An antibody Fv against a 2Fe-2S cluster-containing protein

Our starting design is an antibody Fv that sits mainly on the loops of a 2Fe-2S cluster-containing protein from Gammaproteobacteria.

Target: MKIHLIQRQITLDFDNQTSLLNFLEQHQIHHEYQCRSGYCGSCRVKIKKGKVSYADAPLAFIQPDEILLCCCRVESDLEIEL

Starting design: VH: EVQLVQSGAEVKKPGESLKISCKGSGYTSDYFYIGWVRQMPGKGLEWMGIIEMSKLISRYSPSFQGQVTISADKSITTAYLQWSSLKASDTAMYYCARIEVAYEKVTIYWGQGTLVTVSS VL: DIVMTQTPLSSPVTLGQPASISCRSSQSLLDFRGDLMLSWLQQRPGQPPRLLIYKASNLDSGVPDRFSGSGAGTDFTLKISRVEAEDVGVYYCMQMWKSPFTFGGGTKVEIK

Co-folded model of the target and the binder:
């Protein structure tokens, strides 16, 4: 699946083999985090397009245009406001 | 150092409204929850609900949904527990708790408690 | 809701002897990172609760090392290796994996 980072104008291939947060860190793209487990909400980002899922509903609240980088599973190509 | 200071004890009659407070200090971020816990006389602890401070979104345990309101004012770092119409069965000790989940640890700070007595 | 079942209800203990408290959850408390989101609390008479152990086995700051926690999936244990007079109170397990958070029924530790 394609992950497009809007502000950085780059597109990466992602396969859900690690968290999206870990994947971005491996590509030298650092985002804040506190818990990395869906509790705190500090890893929220806005998306323009795409779908994700969560194995279990995270404790942190997620608006329709947000995802949690630390615990989401990517279900389609994404456009992330990063 | 995080400290939670709750409002003072209350003596109320059935049907009256009440809003009790939990004021925090020492916070460095708003990525935490404030929860409210009831302890009826001689009984165990029960979660009433939590508020996510970063979003000001409340979630309630089923038995408390519709019975109380949990809210907060971030500008004064204070959370609230509110009843529109108290019952005698609301007589209890009420604790607030600040819950912070970080990568390495979980931290929970507790308020001193607010005793609420509801009697005719 | 995750049901937390705690045993025993009461644990009278001779000073200096061990105490063991069990807690069972109705479903796994393992989170996405593999942490067990189970806490143990102590409530001394007339006082608010106090965090003892987080993530099943980690002592909170200032908690004596005579306290220890262990567990897997749905079964958890709090141990006090040598009970002291200050350990009198009620102990609760609490799950923090899913909303709503839930407590066990409590275990009263007292000196006999």
């Amino acid at each position: 699946m394609k992950i497009h980072l809007i502000q950085r104008q780059i597109t990466l291939d992602f396969d859900n083999q690690t968290s999206l947060l870990n994947f971005l860190e491996q590509h030298q793209i650092h985002h804040e985090y506190q818990c990395r487990s869906g509790y705190c909400g500090s890893c929220r980002v806005k998306i323009k397009k795409g779908k994700v899922s969560y194995a279990d509903a995270p404790l942190a609240f997620i608006q329709p245009d947000e995802i949690l980088l630390c615990c989401c599973r990517v279900e389609s190509d994404l456009e992330i406001e990063l | 150092e995080v400290q939670l200071v709750q409002s003072g004890a209350e003596v109320k009659k059935p049907g009256e409204s009440l809003k009790i407070s939990c004021k925090g200090s020492g916070y460095t971020s708003d990525y935490f929850y404030i929860g409210w816990v009831r302890q009826m006389p001689g009984k165990g602890l029960e979660w009433m609900g939590i508020i996510e401070m970063s979003k000001l979104i409340s979630r309630y345990s089923p038995s408390f949904q519709g019975q109380v309101t949990i809210s907060a004012d971030k500008s004064i770092t204070t959370a609230y527990l509110q009843w529109s119409s108290l019952k005698a069965s609301d007589t209890a000790m009420y604790y607030c708790a600040r819950i912070e989940v970080a990568y390495e640890k979980v931290t929970i700070y507790w308020g001193q408690g607010t005793l609420v007595t509801v009697s005719s | 809701d995750i049901v937390m079942t705690q045993t025993p209800l009461s644990s009278p203990v001779t000073l200096g002897q061990p105490a063991s408290i069990s807690c069972r959850s109705s479903q796994s408390l393992l989170d996405f990172r593999g942490d067990l989101m189970l806490s143990w609390l102590q409530q001394r008479p007339g006082q608010p609760p106090r965090l003892l152990i987080y993530k099943a086995s980690n002592l909170d700051s200032g908690v004596p090392d005579r306290f220890s926690g262990s567990g897997a999936g749905t079964d958890f244990t709090l141990k006090i290796s040598r009970v002291e007079a200050e350990d009198v109170g009620v102990y609760y397990c609490m799950q923090m994996w899913k909303s709503p958070f839930t407590f066990g029924g409590g275990t009263k530790v007292e000196i006999k």

Binder residues are marked HC (heavy chain) or LC (light chain), and unmarked residues are the target's. Numbering is sequential along each chain. The heavy chain's first and third binding loops meet the stretch from Glu32 to Ser42, while its second covers Arg44 and Leu59 to Phe61. The light chain lies against Arg36, Tyr39 and Asp56.

All structures and outcomes here are predictions, untested by experiment. Each candidate is built on and compared with the template, the best design so far.

Q: HC Tyr31 hydrogen-bonds to Glu32 and Gln34 and covers Cys40 to Ser42, HC Ala102 grazes Gln34, and LC Arg33 rests on Arg36 and Ser37. Can HC p.Tyr31Thr + HC p.Ala102Tyr + LC p.Arg33Tyr be regarded as beneficial?

A: No, it is predicted to be detrimental. The candidate cannot be placed reliably, and no single mutation can be blamed.

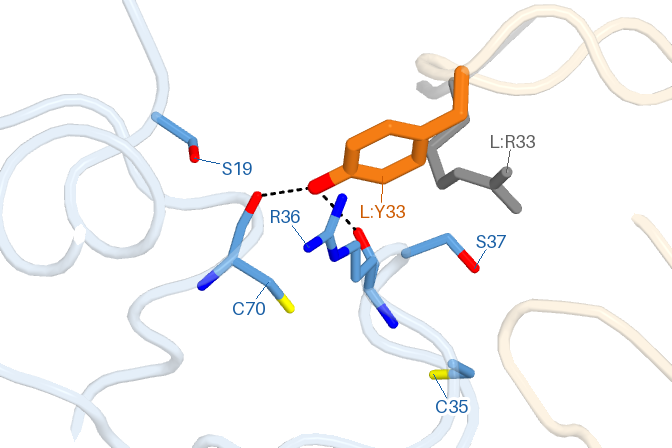
LC p.Arg33Tyr near Arg36 and Ser37, with the old side chain gray, the new one orange and target residues blue. Throughout, dashed lines are the polar contacts of just the one model drawn; only those that persist from model to model count as bonds in the text.

Q: HC Lys55 forms a salt bridge with Glu66, hydrogen-bonds to Gln63 and touches Phe61 and the like-charged Arg44. LC Trp97 contacts Tyr39 and Asp56. Does HC p.Lys55Asp + LC p.Trp97His compromise binding?

A: Yes, in the model it does. The new contacts are uncertain, but aspartate might repel Glu66.

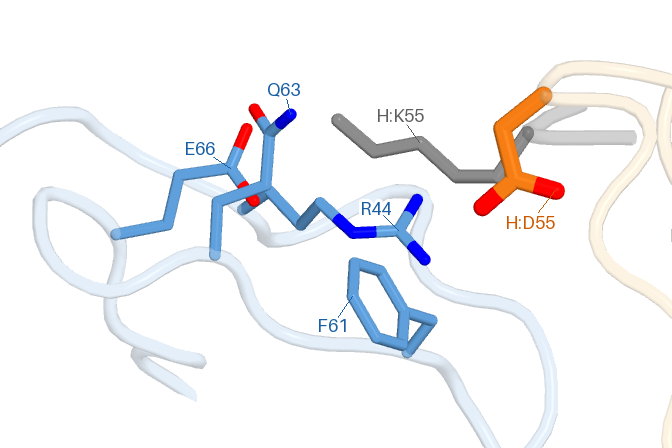
HC p.Lys55Asp overlaid on the template's pose, with Arg44, Gln63 and Glu66.

Q: What does HC p.Lys55Asn, changing only that partner of Glu66, do to affinity?

A: It lowers predicted affinity. No dependable pose emerges, but the lysine's salt bridge probably outweighs any repulsion from Arg44.

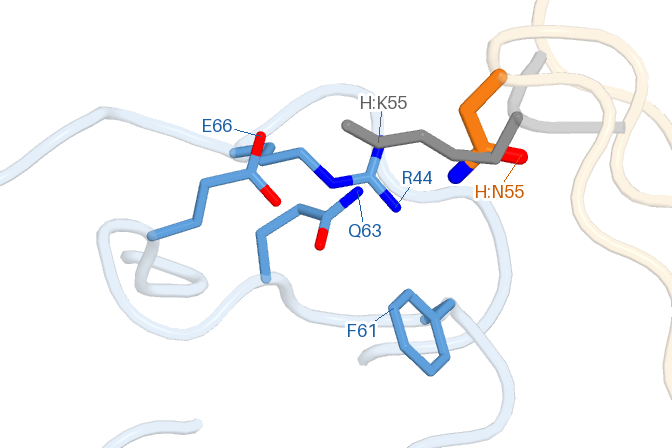
HC p.Lys55Asn with Arg44, Gln63 and Glu66.

Q: HC Ile57 touches Phe61, HC Val101 touches Cys35 and Tyr39, and HC Tyr103 leans on Arg36. How does HC p.Ile57Leu + HC p.Val101Phe + HC p.Tyr103Asp bind compared with the template?

A: It is predicted to bind more tightly and becomes the template. HC Leu57 stays on Phe61, HC Phe101 spans Tyr39 and Leu59, and HC Asp103 forms a salt bridge with Arg36. Backbone hydrogen bonds to Gln34 persist. Added hydrophobic contact and charge pairing may both contribute.

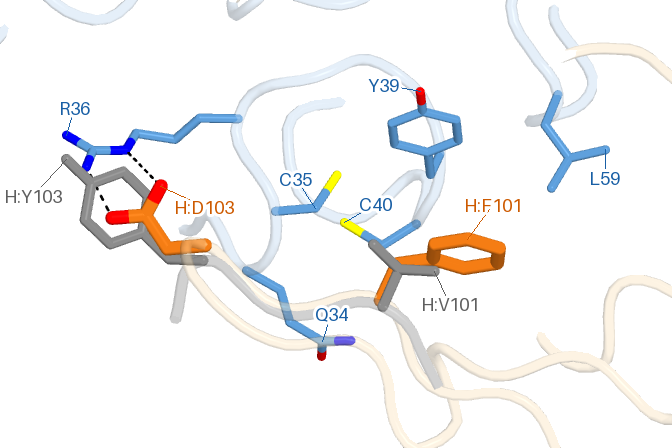
HC p.Val101Phe + HC p.Tyr103Asp with Gln34, Arg36, Tyr39 and Leu59.

Q: HC Ser29 skims Gln34, and LC Phe101 sits against Leu59. Good or bad for binding: HC p.Ser29Leu + LC p.Phe101Leu?

A: Neither, by prediction, so the template stays. HC Leu29 settles against Gln34 while LC Leu101 loses Leu59, perhaps an even trade.

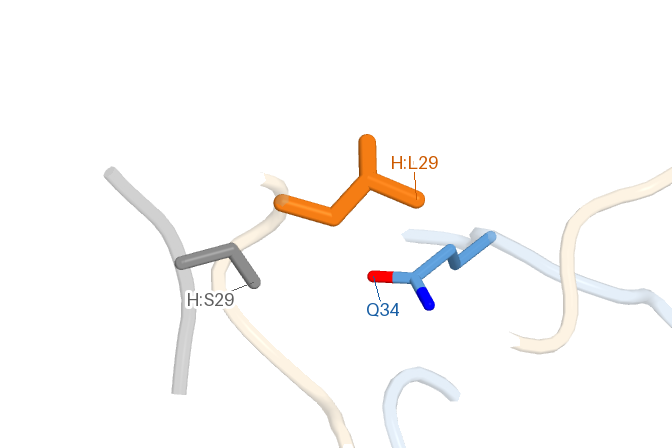
HC p.Ser29Leu beside Gln34.

Q: HC Ser58 hardly reaches Phe61, LC Arg33 meets Ser37 and the like-charged Arg36, and LC Phe101 contacts Leu59. Is HC p.Ser58Thr + LC p.Arg33Gln + LC p.Phe101Leu beneficial?

A: No, the computed effect is detrimental. HC Thr58 remains peripheral, and LC Gln33 hydrogen-bonds to the Arg36 backbone. Both light-chain positions lose their packing, which may cost more than relieving the repulsion gains.

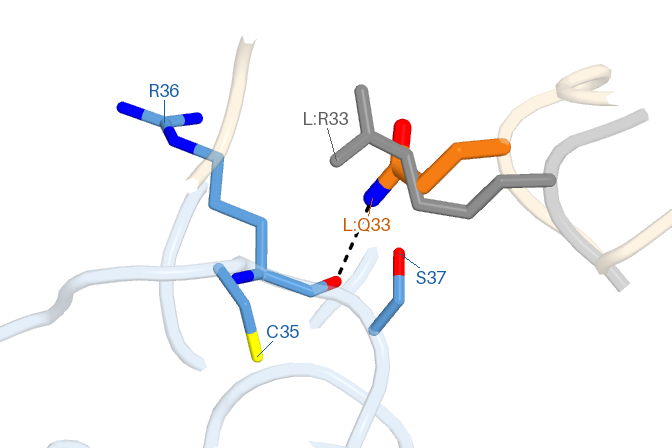
LC p.Arg33Gln with Cys35, Arg36 and Ser37.

Q: HC Tyr33 hydrogen-bonds to the backbones of Tyr39 and Ala60. HC Glu52 pairs with Arg44 and bonds to the Phe61 backbone. Does HC p.Tyr33Trp + HC p.Glu52Arg compromise binding?

A: Yes, severely, the model predicts. The geometry is unresolved, but losing the hydroxyl and putting positive charge near Arg44 could both hurt.

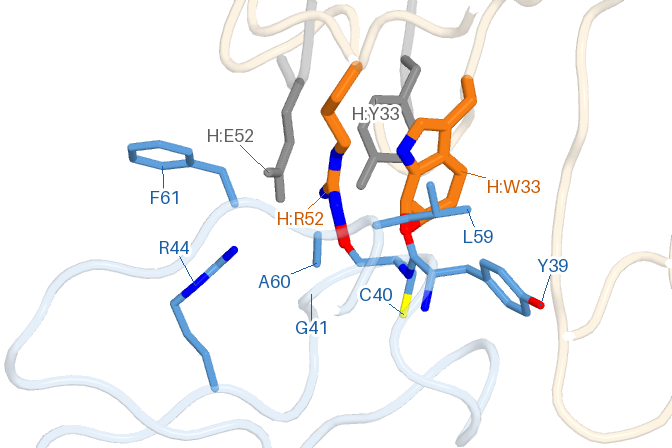
HC p.Tyr33Trp + HC p.Glu52Arg with Tyr39, Arg44, Ala60 and Phe61.

Q: HC Tyr31 covers Glu32, Gly41 and Ser42, HC Phe101 covers Tyr39 and Leu59, and both backbones bond to Gln34. What does HC p.Tyr31His + HC p.Phe101Pro do to affinity?

A: It lowers predicted affinity sharply. With no trustworthy pose, we can only suspect that histidine covers less surface and proline distorts its loop.

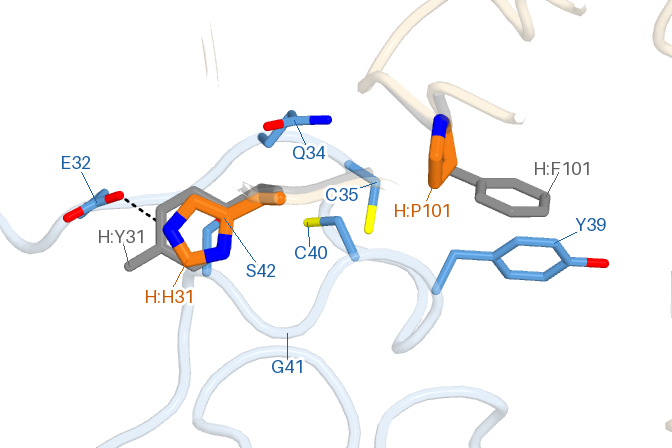
HC p.Tyr31His + HC p.Phe101Pro with Glu32, Gln34 and Tyr39.

Q: HC Ser54 just brushes Arg44, as HC Ala102 does Gln34 and Cys35. How does HC p.Ser54Tyr + HC p.Ala102Thr compare with the template?

A: Its modelled binding is tighter, and both mutations carry forward. HC Tyr54 still only brushes Arg44, HC Thr102 presses against Gln34, and HC Ser29 gains a hydrogen bond there. A closer fit around Gln34 is plausible, though neither mutation is tested alone.

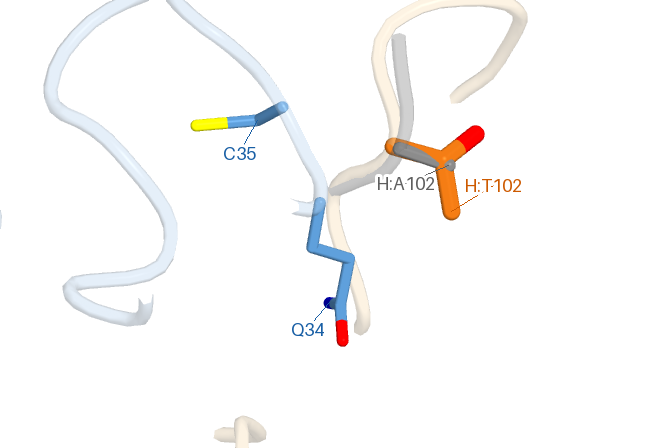
HC p.Ala102Thr beside Gln34 and Cys35.

Q: HC Tyr31 hydrogen-bonds to Glu32, HC Tyr33 to the Tyr39 and Ala60 backbones, and LC Arg33 now to Ser37. Good or bad: HC p.Tyr31Asn + HC p.Tyr33Phe + LC p.Arg33Gln?

A: Very bad, by prediction. The candidate's placement is uncertain, but disturbing three hydrogen-bonding side chains together is a likely cause.

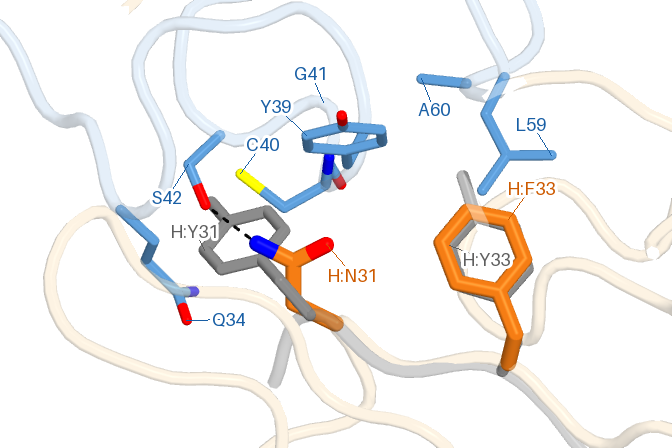
HC p.Tyr31Asn + HC p.Tyr33Phe with Gln34, Tyr39 and Ala60.

Q: HC Asp103 currently touches Cys35 and bonds to Gln34, backbone to backbone. Can HC p.Asp103Phe be considered beneficial?

A: No, it is expected to be detrimental. Phenylalanine keeps the backbone bond and lies on Arg36, which LC Arg33 stops contacting. Arg36 may prefer an acidic neighbour to a ring, although this template shows no salt bridge there.

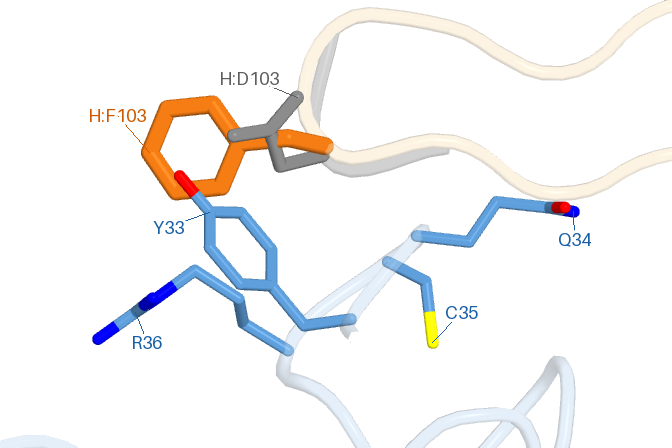
HC p.Asp103Phe with Gln34, Cys35 and Arg36.

Q: HC Tyr31 bonds to Glu32 and Gln34 and lies across Cys40 to Ser42. Does HC p.Tyr31Val compromise binding?

A: Yes, predicted binding weakens. Valine touches Gln34 and Cys40 but makes neither hydrogen bond, and HC Ser29 loses its own. Tyrosine's reach and hydroxyl appear to matter.

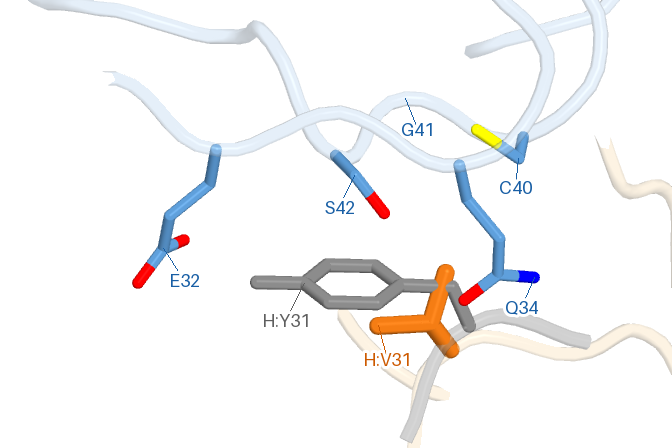
HC p.Tyr31Val with Glu32, Gln34 and Cys40.

Q: HC Glu52 pairs with Arg44, touches Ala60 and bonds to the Phe61 backbone. What does HC p.Glu52Val do to affinity?

A: It greatly lowers computed affinity. There is no reliable structure, but valine can form neither polar interaction, suggesting that the glutamate is an anchor.

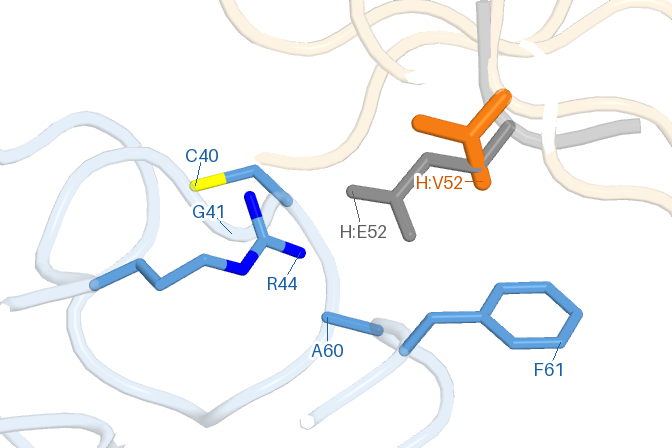
HC p.Glu52Val overlaid on the template's pose, with Arg44, Ala60 and Phe61.

Q: HC Leu57 rests on Phe61. How does HC p.Leu57Met bind compared with the template?

A: About equally, the model predicts, so leucine stays. Methionine also rests on Phe61, which seems to accept either hydrophobic partner.

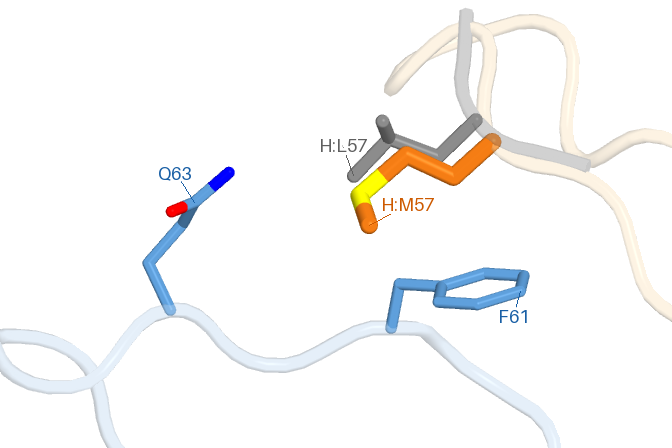
HC p.Leu57Met beside Phe61 and Gln63.

Q: LC Met96 makes only glancing contact with Tyr39. Good or bad for binding: LC p.Met96Leu?

A: Good, by prediction, and it joins the template. Leucine is just as peripheral, so its own contacts do not explain the gain. The effect may be indirect, since HC Ile50 and HC Arg59 now press on Leu59, and HC Asp103 regains its salt bridge with Arg36.

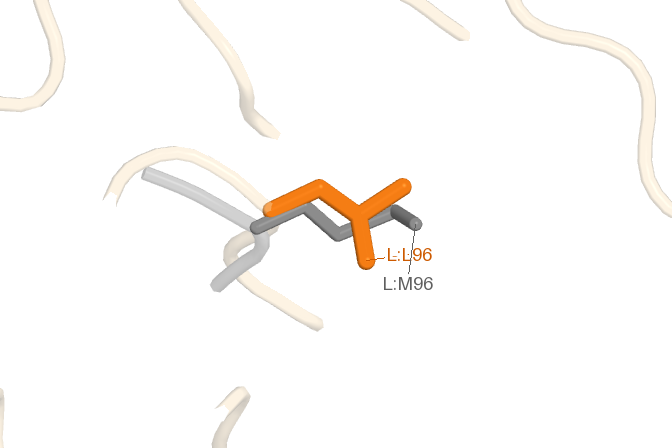
LC p.Met96Leu, with no target residue near enough to draw.

Q: HC Asp30 has no lasting contact with the target. Is HC p.Asp30Lys beneficial?

A: Yes, it is predicted to be, and it is kept. Lysine only grazes Glu32, but swapping negative for positive charge near that acid may help at a distance.

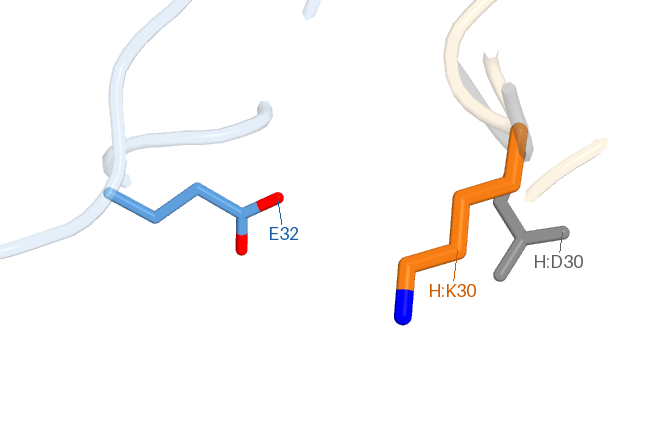
HC p.Asp30Lys near Glu32.

The best design overall combines HC p.Asp30Lys + HC p.Ser54Tyr + HC p.Ile57Leu + HC p.Val101Phe + HC p.Ala102Thr + HC p.Tyr103Asp + LC p.Met96Leu. It is predicted to bind far better than the start, with a confidently modelled interface.

Final design: VH: EVQLVQSGAEVKKPGESLKISCKGSGYTSKYFYIGWVRQMPGKGLEWMGIIEMYKLLSRYSPSFQGQVTISADKSITTAYLQWSSLKASDTAMYYCARIEFTDEKVTIYWGQGTLVTVSS VL: DIVMTQTPLSSPVTLGQPASISCRSSQSLLDFRGDLMLSWLQQRPGQPPRLLIYKASNLDSGVPDRFSGSGAGTDFTLKISRVEAEDVGVYYCMQLWKSPFTFGGGTKVEIK

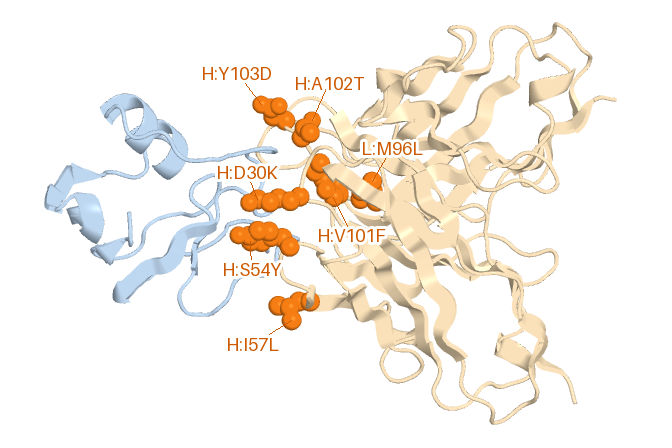
The final complex, with the target pale blue, the binder pale orange and side chains that differ from the start as orange spheres.

So what does this target want? The predictions favor HC Glu52 against Arg44, HC Lys55 against Glu66, HC Asp103 near Arg36, and the long, hydrogen-bonding ring of HC Tyr31 at Glu32. Single mutations also support a positive HC Lys30 and a hydrophobic LC Leu96 at the margins.

With less certainty, because they change only in combinations, the predictions favor HC Tyr33 bonding to the target's backbone, HC Thr102 at Gln34, LC Arg33 at Ser37, and the aromatic HC Phe101, LC Trp97 and LC Phe101 around Tyr39 and Leu59. Leucine and methionine both suit HC position 57. The changes to avoid are removing the matched charges, shrinking HC Tyr31, and putting a ring in place of HC Asp103.